# Side-chain requirements of a helical minibinder against a DUF1857 protein

The site on the DUF1857 domain-containing protein from Pseudohongiella posed a problem of mixed chemistry. Its helices, strands and loops presented aliphatic and aromatic side chains among acidic, basic and amide groups. A binder had to cover the nonpolar surface while leaving the polar groups either in water or with suitable partners.

Target sequence: MEFEHIIEVNDLSNPDMLALSREVLWQGLVYRASYPDHFNPALSCRLEPGTENRFVRCIDVGELQLRDEVTLVPMQEIHTLIDGRTQAMHAESVTSIDEPEPGRLFVRFRYRRDAIAVEGGLNANDYLKEAYRQQDLEAIKTIREMAANKQLSGNSGH

Starting minibinder: MSSERRRREEEEERRRLRFVLEGLRILLKLRENSEDPADRELLEMLAAILRWIAAELEKRAERRRR

Structure prediction before any mutation:
Amino acid sequence: MEFEHIIEVNDLSNPDMLALSREVLWQGLVYRASYPDHFNPALSCRLEPGTENRFVRCIDVGELQLRDEVTLVPMQEIHTLIDGRTQAMHAESVTSIDEPEPGRLFVRFRYRRDAIAVEGGLNANDYLKEAYRQQDLEAIKTIREMAANKQLSGNSGH
Amino acid sequence: MSSERRRREEEEERRRLRFVLEGLRILLKLRENSEDPADRELLEMLAAILRWIAAELEKRAERRRR
Repeated sequence: MEFEHIIEVNDLSNPDMLALSREVLWQGLVYRASYPDHFNPALSCRLEPGTENRFVRCIDVGELQLRDEVTLVPMQEIHTLIDGRTQAMHAESVTSIDEPEPGRLFVRFRYRRDAIAVEGGLNANDYLKEAYRQQDLEAIKTIREMAANKQLSGNSGH
Repeated sequence: MSSERRRREEEEERRRLRFVLEGLRILLKLRENSEDPADRELLEMLAAILRWIAAELEKRAERRRR
């Protein structure tokens, strides 16, 4: 199944909202990609050594182990791949920053993964799409909190 | 923020919570019926995600009542 959604990070018409820089938003998204278990406590995650822009996340849930290949396009996109040809499931994602006007930031989340089999009229796929949406909403809130607490760097060096 | 906007946000959050809880129920039922060990582990992972989201939504609702 394939789906996407967009989250508005900065709304320039809202004076009560702290505006994040693209750099701070990027660092928050990279942090989430590097430490997904800090955003979802149901996971255990460790990183295998790689380059700054390409690495593997080894994710453990119960007895299930998944290898998730991460590719960074700096300041633009984060791509993830769990390759179903060699693993128990196939899952792809692309997280991208959209900036239609300077400082007006959105994050677009695109997903392509194996659908949950429909059995006996039980179809969980729409609920799964909503779960992805809610996790991404929580992640953006967490990134905004980290930025407000000065836990993210907008400096170059990546 | 107006009281009408705040009320709409509360209603939407309650609707999301009900939706997440129904998804959790369906996932657990599918897991219970599955004979494939790998499928059962995937369904449990997804259920754990929905449990966590439901708990977060409940925490927000509790804070709002105070």

All structures and binding outcomes described here were computed, not measured. The binder met the target with two helices. Each variant was made from the template, meaning the best design up to that point, and was compared with it.

## E22A

In the binder's first helix, E22, which lay against target Y127, was shortened to alanine. The mutation was predicted to weaken the complex and was not kept. A22 still touched Y127, but binder I26 lost contact with target L122, and binder E41 sat near the like charge of target E63. The longer glutamate may have covered the tyrosine ring better and helped to position the helix.

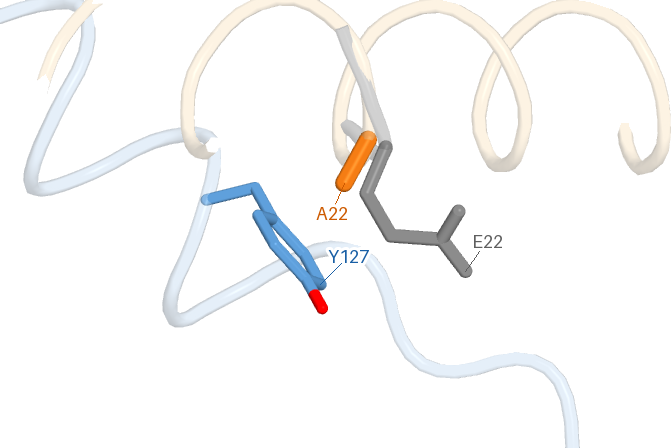
E22A beside target Y127, with the old side chain in gray, the new one in orange and target residues in blue. Only one of the repeated predictions is pictured each time, with dashes for its possible hydrogen bonds; a bond that most other predictions lack is treated as absent in the text.

## R60Y

R60, in the second helix, formed a salt bridge with target E138 but also lay near the positive charge of target K141. Replacing it with tyrosine was expected to raise affinity, and the variant became the template. Y60 formed a hydrogen bond with E138. The neutral phenol probably preserved a polar partner for the carboxylate while removing repulsion from the lysine.

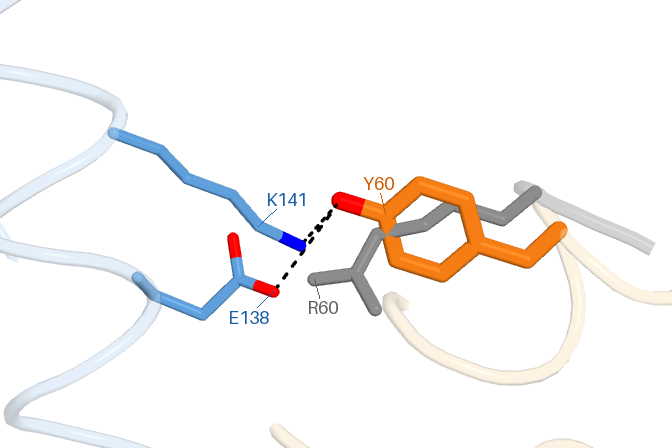
R60Y with target E138 and K141.

## L27F

Binder L27, which rested on target A124 from the first helix, was changed to phenylalanine. The variant was expected to fall far short of the template in binding and was discarded. It could not be placed on the target with confidence, so no new contacts could be assigned. A rigid ring may have been too bulky for the space against A124.

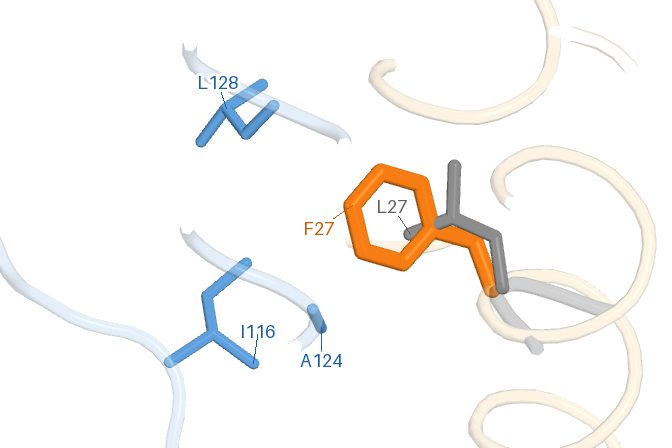
L27F with target I116, A124 and L128.

## V20M

Methionine replaced V20, a first-helix residue that made no consistent contact with the target. Predicted target engagement improved, and V20M joined R60Y in the template. M20 lay against target E130 and A131. Its longer, flexible side chain apparently spanned a gap to the target helix that valine could not.

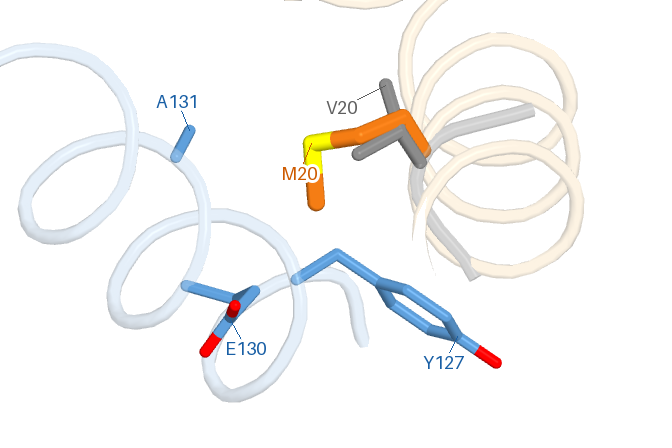
V20M with target Y127, E130 and A131.

## M20L

The new M20, in contact with target E130 and A131, was next changed to leucine. This variant was modelled as a weaker binder than the template, so methionine stayed. L20 touched the same residues, but in the second helix L46, I49 and W52 lost contact with target L128, Q135 and E138, respectively. The shorter, branched leucine may have reached the surface only by shifting the binder.

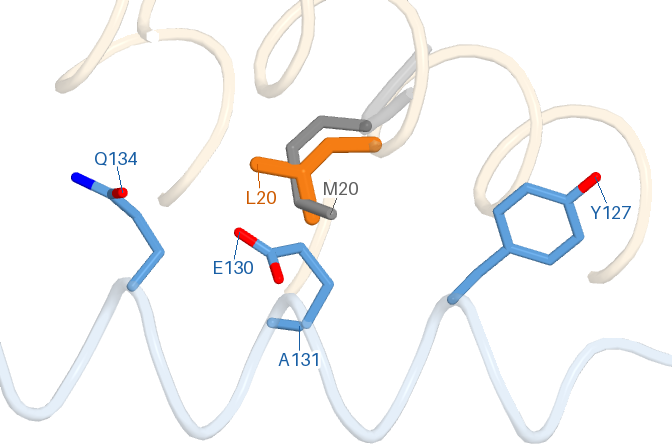
M20L with target Y127, E130, A131 and Q134.

## I26V

I26, which sat among target L122, A124 and Y127 on the binder's first helix, was trimmed to valine. The mutation was expected to leave the strength of the complex about the same and was not adopted. V26 retained all of these partners. Valine shares the β-branched shape of isoleucine, which suggested that the missing carbon contributed little.

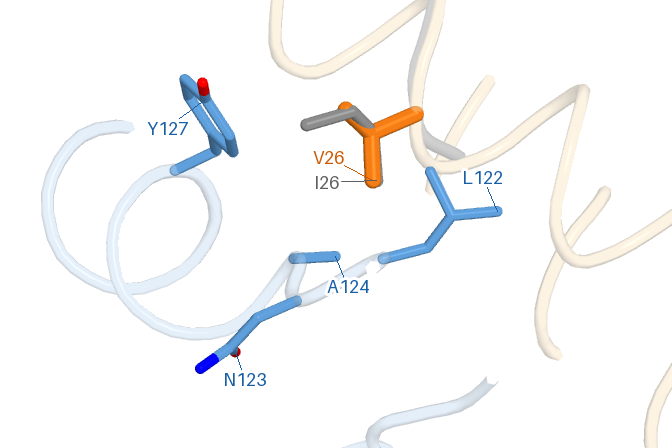
I26V with target L122, N123, A124 and Y127.

## E41K

E41, in the second helix, only grazed target V61, G62 and E63. Reversing its charge with lysine was predicted to leave affinity essentially intact, and the template was unchanged. K41 lay against E63 without forming a salt bridge, while binder L42, I49 and W52 lost some contact with the target. Any attraction to E63 may have been screened by water or offset by those losses.

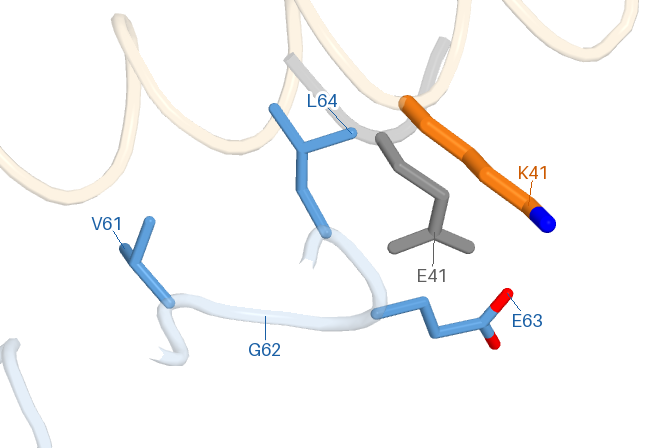
E41K with target V61, G62, E63 and L64.

## I26L

Binder I26, still set against target L122, A124 and Y127, was exchanged for its isomer leucine. The variant was expected to bind far less well than the template and was dropped. L26 kept the same partners. Among the changes elsewhere, binder E22 gained a hydrogen bond to Y127, E41 approached the like charge of target E63, and W52 left target E138. These shifts did not readily explain so large a loss. Since valine had been tolerated, branching at the β-carbon may have mattered more than volume.

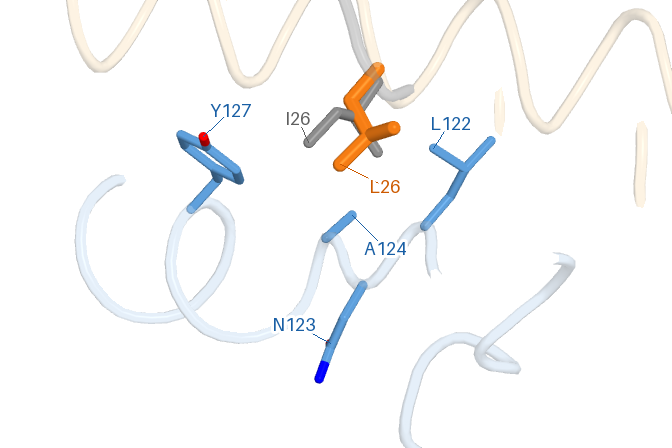
I26L with target L122, N123, A124 and Y127.

## E41R

Arginine was substituted for binder E41, at the fringe of target V61, G62 and E63. Computed target engagement was comparable to that of the template, which kept its glutamate. R41 only brushed E63. Together with the lysine variant, this suggested that the position was too peripheral for its charge to matter much.

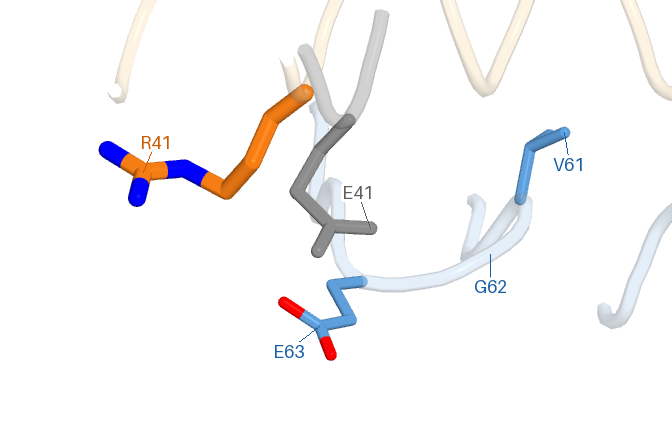
E41R with target V61, G62 and E63.

## L42K

L42, in the second helix, occupied a nonpolar patch formed by target L64, A88 and M89, and was changed to lysine. The variant was predicted to be a weaker binder and was not carried forward. K42 still touched A88 and M89 and formed a hydrogen bond to the A88 backbone, but it no longer contacted L64. That bond probably did not repay the cost of partly removing a charged amine from water.

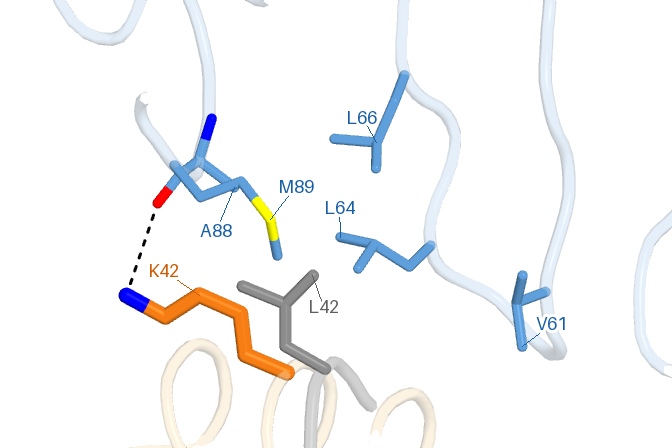
L42K with target V61, L64, L66, A88 and M89.

## L43H

The neighbouring binder residue L43, which made only marginal contact with target I116, was replaced by histidine. The mutation was expected to weaken the complex greatly, and leucine was retained. H43 likewise only skimmed I116, but binder L42 lost contact with target L64 and M89, as did I49 with target Q135. The polar ring may have disturbed packing within the binder and so changed how the second helix was seated.

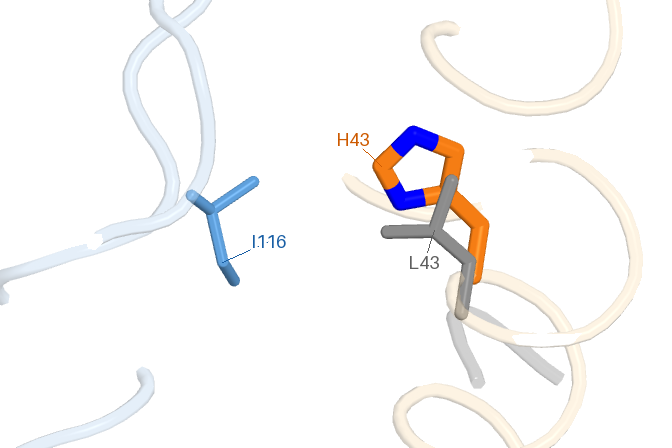
L43H with target I116.

## G23K

G23, a first-helix glycine in slight contact with target Y127, was changed to lysine. Predicted affinity fell sharply, and the mutation was rejected. No reliable bound arrangement emerged. The absence of a side chain had plausibly let the binder and target helices approach closely, leaving no room for lysine.

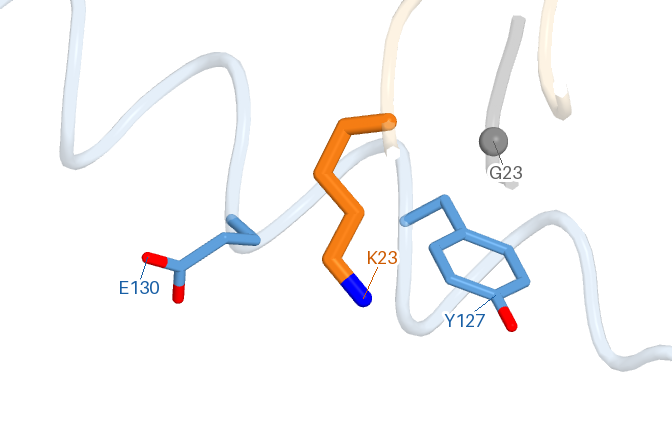
G23K with target Y127 and E130.

## F19G

F19 lay across target D126, Y127 and E130 from the first helix, and mutation to glycine removed its side chain. The variant was expected roughly to equal the template in binding and was not adopted. G19 kept only a glancing contact with Y127. The ring therefore seemed to add little net stability, perhaps because much of the surface beneath it was acidic.

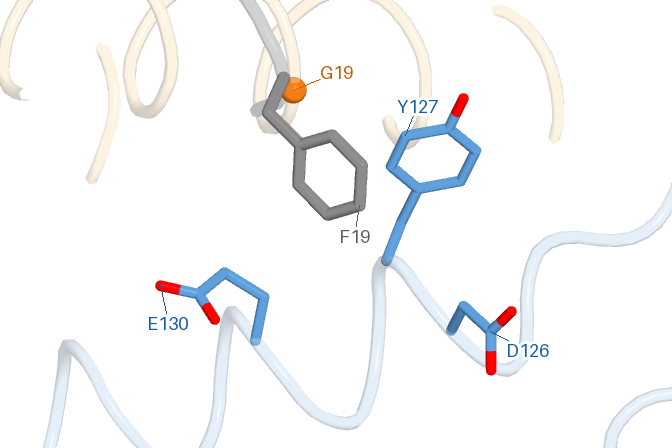
F19G with target D126, Y127 and E130.

## L46N

L46, which contacted target I116 and L128 from the second helix, was replaced by asparagine. Modelled target engagement improved, and L46N entered the template alongside V20M and R60Y. N46 kept both nonpolar partners and added a hydrogen bond to target R113. Nearby, binder M45 gained contact with target L64 and M89, and E41 with target E63, whereas I53 lost target A131. Asparagine branches much as leucine does, so it probably fitted the same space while offering its carbonyl oxygen to the arginine.

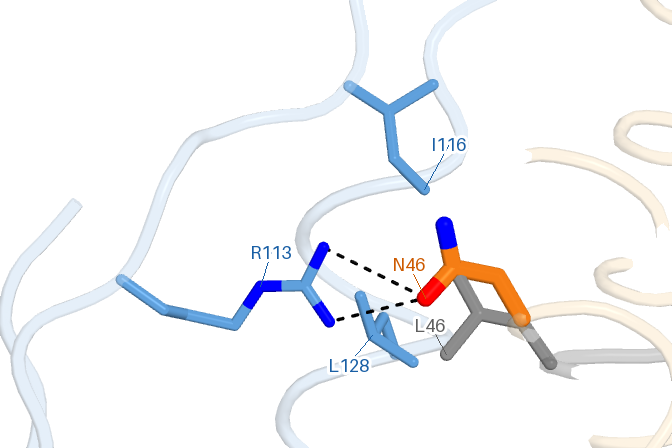
L46N with target R113, I116 and L128.

## F19Y

In the updated template, F19, resting on target D126, Y127 and E130, was converted to tyrosine. The variant was predicted to differ little from the template in binding, and phenylalanine stayed. Y19 touched Y127 and E130 but not D126, and its hydroxyl gained no hydrogen bond to the target. As with glycine, the result pointed to a permissive position.

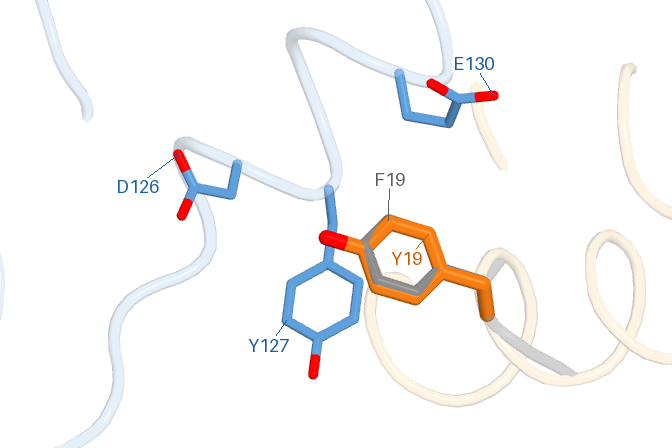
F19Y with target D126, Y127 and E130.

## W52F

W52, in the second helix, spanned target F39, N40, P41, Q135 and E138, and was reduced to phenylalanine. The mutation was expected to leave the complex about as stable as before and was not kept. F52 contacted only N40 and P41. An aromatic face against this proline-containing loop may have supplied most of what the position contributed.

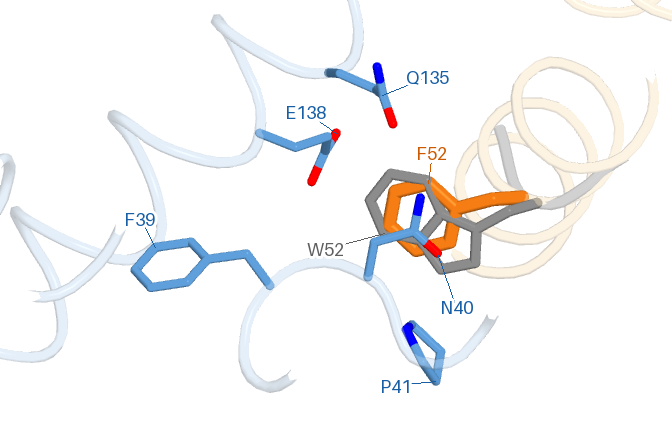
W52F with target F39, N40, P41, Q135 and E138.

## V20M, L46N and R60Y together

The best design combined V20M, L46N and R60Y. It was predicted to bind far better than the starting design, and its interface was modelled with confidence.

Final sequence: MSSERRRREEEEERRRLRFMLEGLRILLKLRENSEDPADRELLEMNAAILRWIAAELEKYAERRRR

In this model, binder Y60 formed hydrogen bonds to both E138 and K141 of the target. Like charges remained close between binder R16 and target R133, and between binder E56 and target E138; neither binder position was varied.

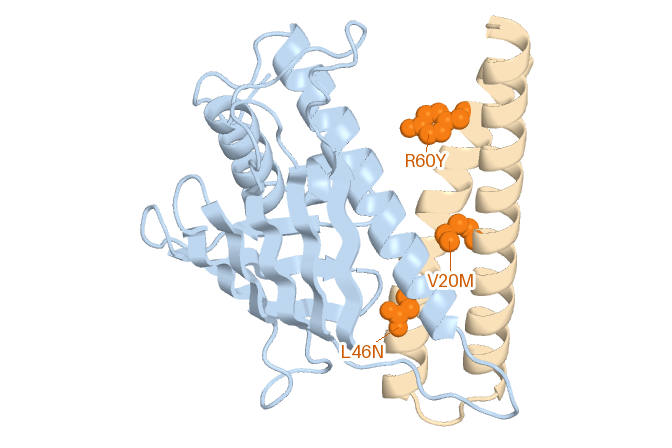
The final complex, with the target in pale blue, the binder in pale orange and the side chains introduced by V20M, L46N and R60Y as orange spheres.

## What the predictions favored

The predictions favored closely fitted nonpolar side chains, with neutral hydrogen-bonding groups facing target R113, E138 and K141. On the binder's first helix, this meant a long, flexible methionine at 20 to reach target E130 and A131, glutamate over alanine at 22 beside Y127, glycine at 23, a β-branched residue at 26 and leucine at 27 against A124. On the second helix, it meant leucines at 42 and 43, asparagine at 46 to pair with target R113, and tyrosine at 60 beside E138 and K141. Binder M45, I49, L50 and I53 also lined the interface but were not tested.

Position 19 tolerated glycine or tyrosine, 41 accepted either charge, and 52 accepted a smaller aromatic ring, so extensive contact alone did not mark a side chain as essential. The changes most to be avoided, judged by predicted binding, were added bulk at 23 or 27, leucine at 26 and histidine at 43. Lysine at 42, against the target's nonpolar patch, was also disfavored despite its new hydrogen bond.